Interviewer: Which surface of the target, the bacterial leucine-responsive regulatory protein, does this minibinder cover?

The target: MPDSIDLKLLRVLQSEPSLSVAELGERIGLSHTPCWRRLKKLEADGLISGRNVVLDADALGLHITVFCFIRLKQHDRASMEAFEEGARAHPNILQCYTMSGEQDYLLRVVAGSVKAYERLLKKDLLSLPYIGTLNSSFAMSEIKNSSILPI

The starting binder: MSRRARKIRRLLRQAADYAAGSPDPGAPEVARRLREAARNLRDARQAAAIRFSLRHYMEDGEWRMRPTLEVSPN

Here is the predicted structure of the unmutated complex.
Amino acid sequence: MPDSIDLKLLRVLQSEPSLSVAELGERIGLSHTPCWRRLKKLEADGLISGRNVVLDADALGLHITVFCFIRLKQHDRASMEAFEEGARAHPNILQCYTMSGEQDYLLRVVAGSVKAYERLLKKDLLSLPYIGTLNSSFAMSEIKNSSILPI
Amino acid sequence: MSRRARKIRRLLRQAADYAAGSPDPGAPEVARRLREAARNLRDARQAAAIRFSLRHYMEDGEWRMRPTLEVSPN
Repeated sequence: MPDSIDLKLLRVLQSEPSLSVAELGERIGLSHTPCWRRLKKLEADGLISGRNVVLDADALGLHITVFCFIRLKQHDRASMEAFEEGARAHPNILQCYTMSGEQDYLLRVVAGSVKAYERLLKKDLLSLPYIGTLNSSFAMSEIKNSSILPI
Repeated sequence: MSRRARKIRRLLRQAADYAAGSPDPGAPEVARRLREAARNLRDARQAAAIRFSLRHYMEDGEWRMRPTLEVSPN
């Protein structure tokens, strides 16, 4: 479990990821070396699992998000694992969750247009193994999309 | 009209085109209603009443698509 200093470090880091180690230390009351040491430990412990550049999908031509609700034809472990591997491999599928309730999976899919989504649906998504039904729901607007954790 | 509202209008028109390609008997009506919703959209908050989806399912060895549109009561 991270201590209160580690939590403060993580809060600042996720909000201002371009800070140098010295700058980060200043924000949390540490000099460079003890701050660096805590960072390395948090990375080694897996609490810092990676660093990503956040991109503007719309500006880069990925204008739509579709949420696909999927029910498989069969629910044995082998069938589910086969579907999951296919979902994991597809670059337009950004998130895949197993769901409680009537549907088996929820996918978050990005595409440049509805026409582009139609093409990847037919070519790639409907060919994923064991799909019985697939419901496409289009995100009408993105009110919030944050990776900042409330720690 | 806001940038967000313009995007939603464009999405609705594209969705109408996709729905119109379905041989489902209800598809022409869904497409017409989506185009009407796009024409009437002035504020992004109006999208909250629009519940549109596409259901894909297998029938007679072919993937079929049924579009649906519901307007939420409020």

Designer: It covers an exposed strand, running through L134 and S136 to F138, the loop carrying M140, and a neighbouring helix bearing V114, E118 and L121. The binder pairs its first strand with the target's and lays its first helix alongside. All structures and binding effects here are computed, not measured.

Interviewer: The first round replaces R with E at position 4 and W with V at 63. Helical R4 rests against target S141, and W63, on the second strand, against L126 and I131. Which way does binding move?

Designer: Downward, by prediction, so we keep the starting design. E4 finds no steady partner and V63 only grazes L126. Valine is probably too short for that hydrophobic patch, though either replacement could be responsible.

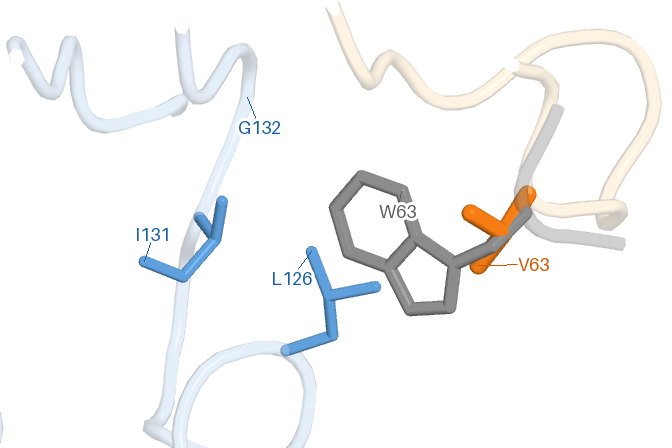
W to V at 63 near target L126, I131 and G132, with the old side chain gray, the new orange and target residues blue. These views use one predicted model apiece and draw its polar contacts as dashes; the text counts only contacts that most of the models share.

Interviewer: Next are A to L at 15 and Y to F at 18, in the first helix. A15 brushes target V114, and Y18 lies against V114 and E118. Would this outcompete the start?

Designer: Plausibly yes, the predictions say, and it becomes the working design. L15 reaches target V114 and F138, while F18 adds Y117, L121 and F138. A larger side chain and a ring without its hydroxyl likely fill this greasy surface better, though their shares can't be separated.

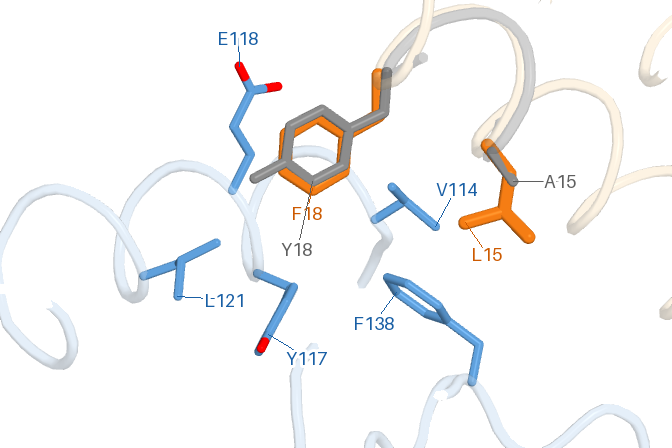
A to L at 15 and Y to F at 18, with target V114, Y117, E118, L121 and F138.

Interviewer: Suppose it acquires L to P at 11 and H to Q at 56. L11 touches target M140; H56 contacts L121 and L126 and pairs backbones with L134.

Designer: Predicted binding falls sharply, with no reliable bound arrangement, so neither stays. Proline may disrupt the helix, and glutamine lacks histidine's flat packing face.

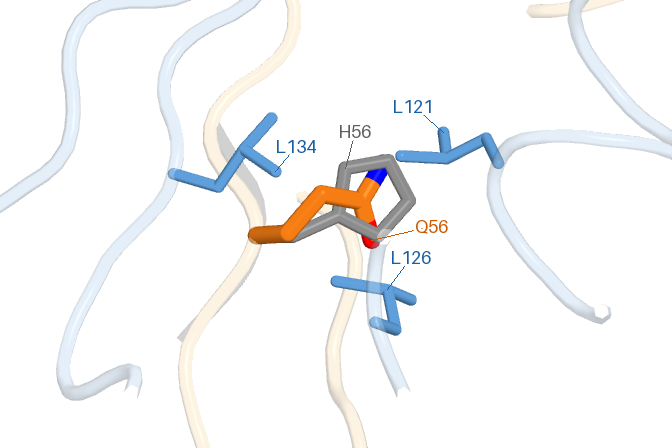
H to Q at 56, with target L121, L126 and L134.

Interviewer: What about F to H at 52 and S to L at 53, on the first strand? F52 sits against target F138, and S53 skims N135 through S137.

Designer: Computed binding deteriorates greatly, again without a trustworthy pose, and both are dropped. A more polar ring may suit F138 poorly, or leucine may crowd the strand.

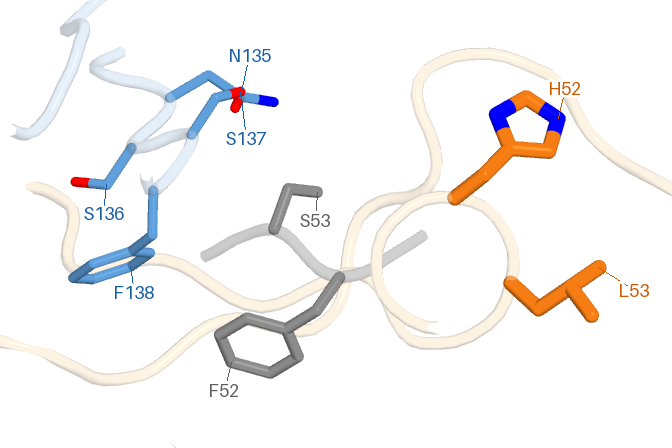
F to H at 52 and S to L at 53, laid onto the earlier design's pose beside target N135 through F138.

Interviewer: Take L to T at 54 and W to L at 63. L54 pairs backbones with target S136 and touches F138; W63 covers L126 and I131. Would this beat the working design?

Designer: Plausibly not; they are modelled as evenly matched, so nothing changes. T54 keeps the backbone bond but leaves F138, and L63 holds only L126. Apparently neither original side chain is indispensable.

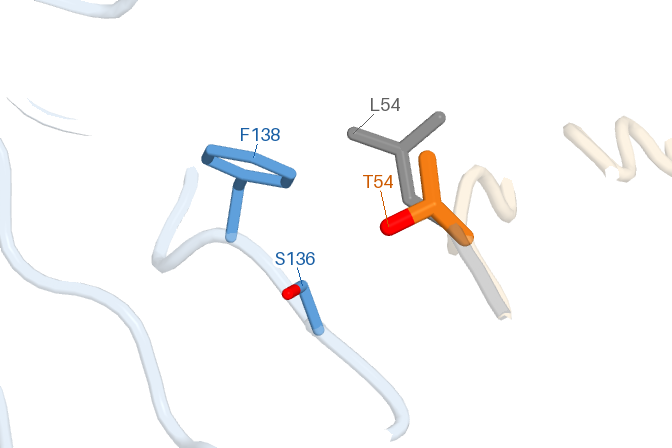
L to T at 54, with target S136 and F138.

Interviewer: What if L54 goes to P instead, with R to D at 55? R55 only brushes target L134 and N135.

Designer: Binding most likely rises in the prediction, making this the working design. P54 keeps the backbone bond to target S136 and nestles against it, while S53, D55 and the P54 backbone hydrogen-bond to N135. Proline may steady the strand's shape, and aspartate suits an amide partner, but neither is tested alone.

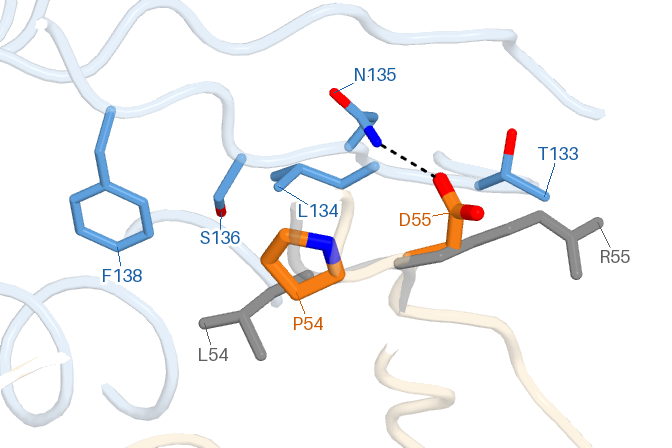
L to P at 54 and R to D at 55, with target T133 through S136 and F138.

Interviewer: Then come P to G at 54 and D to R at 55, altering those same contacts with target N135 and S136. Which direction?

Designer: No clear change is predicted, so P54 and D55 stay. G54 keeps just the backbone pairing with S136, and R55 makes only glancing contact. That tempers my last explanation: those bonds to N135 look dispensable, and the contacts don't explain the earlier gain.

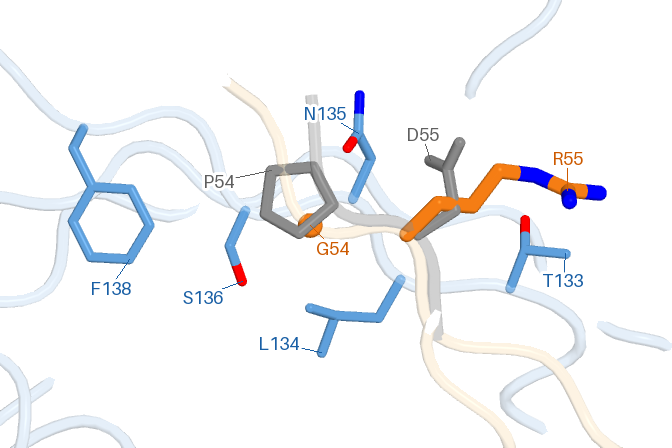
P to G at 54 and D to R at 55, with target T133 through S136 and F138.

Interviewer: Would F to R at 18 with M to Y at 58 compete? F18 lies against target V114, E118, L121 and F138; binder M58 grazes G132.

Designer: It is expected to lose badly and is set aside. R18 forms a salt bridge with target E118 but leaves L121 and F138, while Y58 still just grazes G132. A charge pair probably can't repay the lost hydrophobic packing.

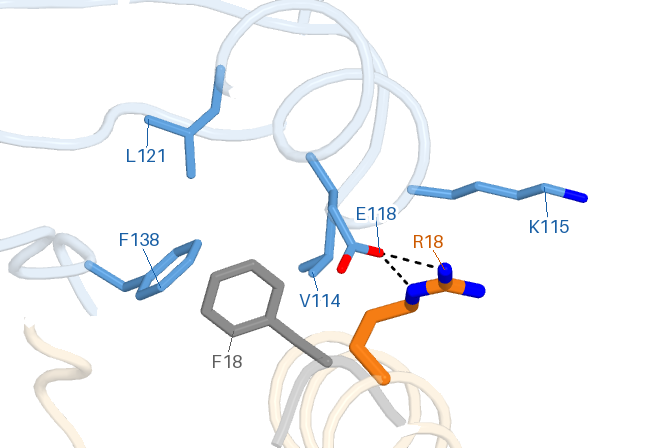
F to R at 18, with target V114, K115, E118, L121 and F138.

Interviewer: Imagine L to K at 12 and P to A at 54. L12 contacts target M140, and P54 engages N135 and S136.

Designer: Predicted binding drops, so we keep neither. K12 still reaches M140 and A54 still pairs with S136, but the bonds from positions 53 and 54 to N135 go, as does F18's contact with L121. Since glycine is tolerated at 54, I suspect the charge beside M140, without proof.

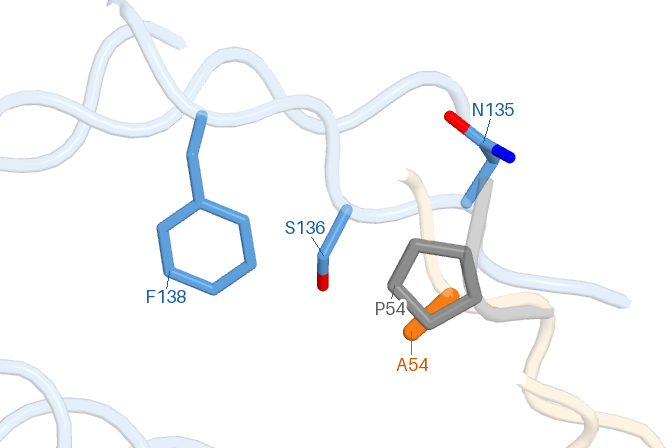
P to A at 54, with target N135, S136 and F138.

Interviewer: And R to Y at 4 with L to K at 11? R4 now only skims target S141 and I143, while L11 rests on M140.

Designer: Modelled binding deteriorates, and both are discarded. Y4 has no steady contact. K11 touches target I64 and M140 and hydrogen-bonds to the backbone of A139 and M140. Burying its charge may cost more than those bonds return.

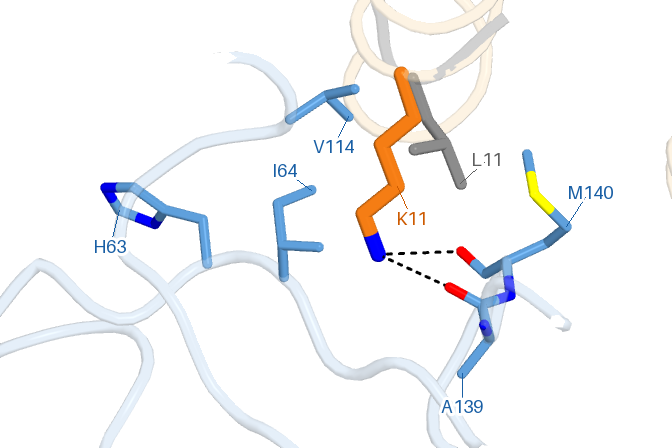
L to K at 11, with target H63, I64, V114, A139 and M140.

Interviewer: Could F to M at 18 with S to V at 53 win? F18 occupies its hydrophobic patch, and S53 hydrogen-bonds to target N135.

Designer: It is predicted to lose by a wide margin, so no. M18 misses target L121, and V53 has no hydroxyl to offer N135. Both losses could matter.

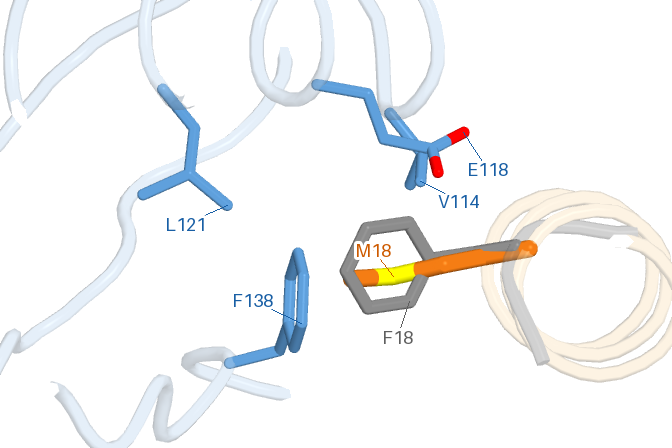
F to M at 18, with target V114, E118, L121 and F138.

Interviewer: Suppose R4, at the fringe near target S141, becomes L, and F18, spanning V114 to F138, becomes S.

Designer: Binding is expected to fall steeply, and neither carries forward. L4 settles against S141, but S18 offers only a hydrogen bond to target E118, probably leaving the hydrophobic patch uncovered.

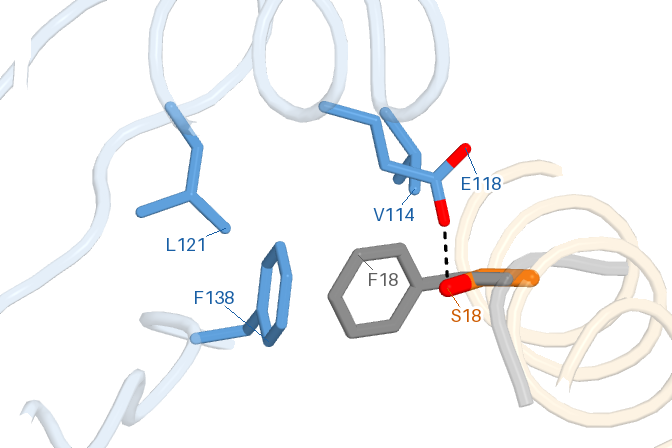
F to S at 18, with target V114, E118, L121 and F138.

Interviewer: Now L to Y at 11, beside target M140, and F to I at 18, in that same patch. Which way?

Designer: Far downward, as computed, so the working design stands. Y11 adds target I64, V114, F138 and a bond to the A139 backbone. However, I18 misses L121 and F138, I8 leaves M140, and Q14 loses its bond to V114. Tyrosine may displace the helix, while isoleucine seems too short.

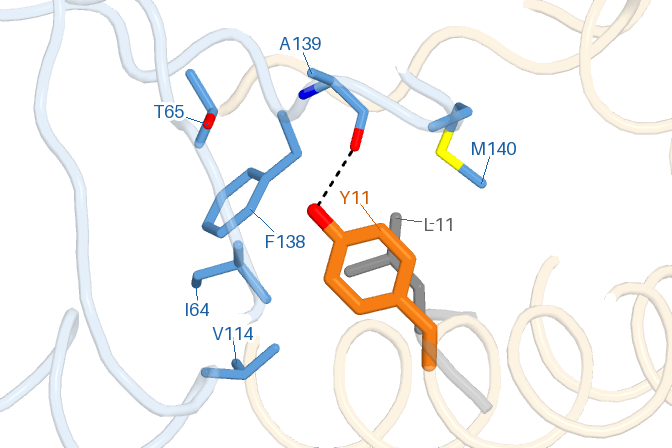
L to Y at 11, with target I64, T65, V114, F138, A139 and M140.

Interviewer: Would R to T at 4, near target S141, with F to L at 18, over V114, L121 and F138, come out ahead?

Designer: It is predicted to lose, though less heavily than the other variants at 18, and isn't kept. T4 brushes S141; L18 holds V114, E118 and F138 but misses L121. Each replacement for F18 loses that contact, suggesting the ring's reach matters, although each comes with another change.

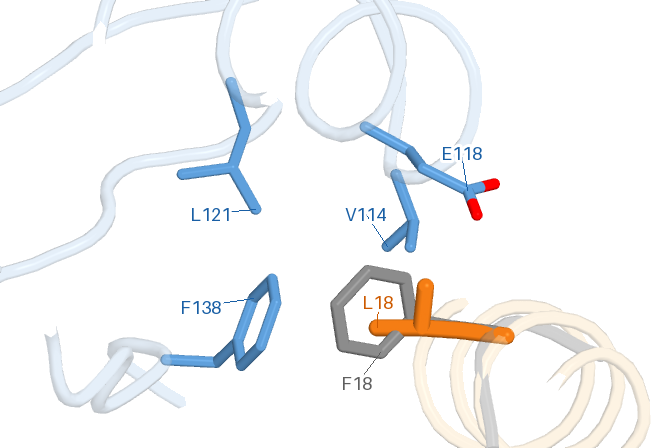
F to L at 18, with target V114, E118, L121 and F138.

Interviewer: What if Q goes to L at 14, and Y to D at 57? Q14 touches target V114 and hydrogen-bonds to its backbone; Y57 skims G132 and T133.

Designer: Expected binding drops sharply, and both are left behind. L14 still touches V114 but can't make that bond, while D57 gains one to T133. Losing the helix's polar anchor may be costly, as may removing tyrosine from the strand.

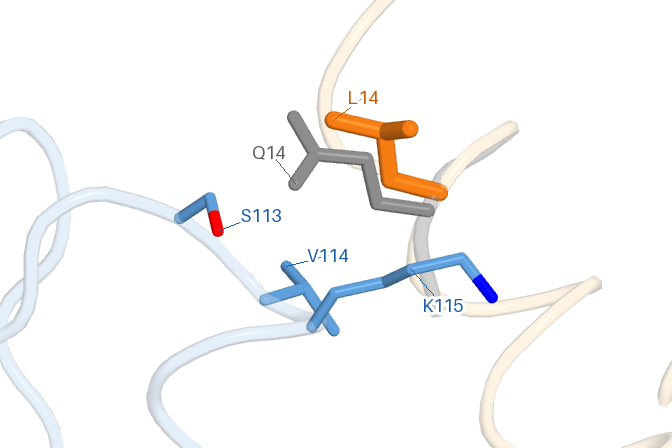
Q to L at 14, with target S113, V114 and K115.

Interviewer: How about K to H at 7 and F to I at 52? K7 forms a salt bridge with target D58, and F52 meets F138.

Designer: Predicted binding deteriorates greatly, so neither is adopted. H7 only grazes target H63, A139 and M140, and I52 merely brushes S136. Losing the charge pair and the aromatic contact could each contribute.

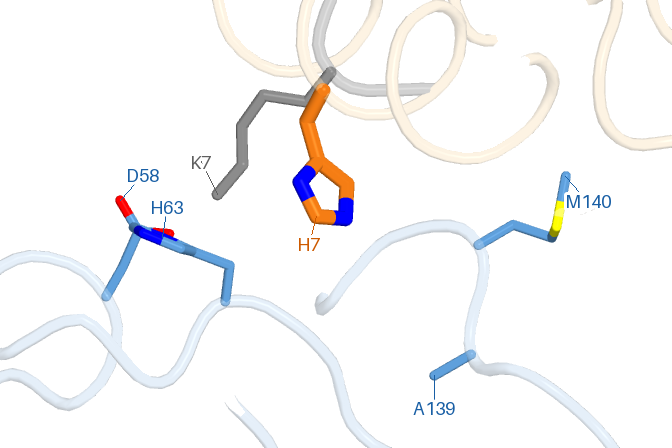
K to H at 7, with target D58, H63, A139 and M140.

Interviewer: Which design is best overall?

Designer: The one carrying L15, F18, P54 and D55. Its interface is modelled with confidence, and it is predicted to bind better than the start.

Its sequence: MSRRARKIRRLLRQLADFAAGSPDPGAPEVARRLREAARNLRDARQAAAIRFSPDHYMEDGEWRMRPTLEVSPN

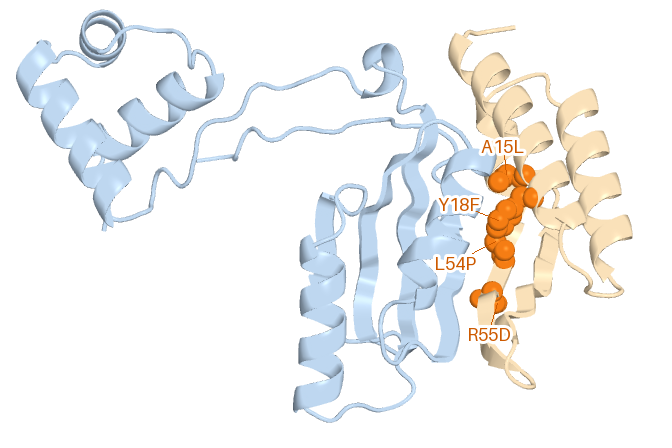
The final complex, target pale blue and binder pale orange, with side chains that differ from the start as orange spheres.

Interviewer: So what does this target want?

Designer: The predictions favor hydrophobic coverage beside a paired strand. That means binder F18 and L15 over target V114 and F138, with the ring reaching L121, plus F52 against F138 and I8, L11 and L12 around M140. Binder H56 and a sizeable hydrophobic residue at 63 cover L126.

They also favor keeping K7 for target D58, Q14 for the V114 backbone, a small polar residue at 53, and backbone pairing from 54 and 56 to S136 and L134. Side chains at 54 and 55 have more latitude.

They disfavor proline within the first helix, charges beside M140, and trading the rings at 18 or 52 for non-aromatic or polar residues, even when that buys a new bond. Because replacements come in pairs, these single-position preferences remain inferences.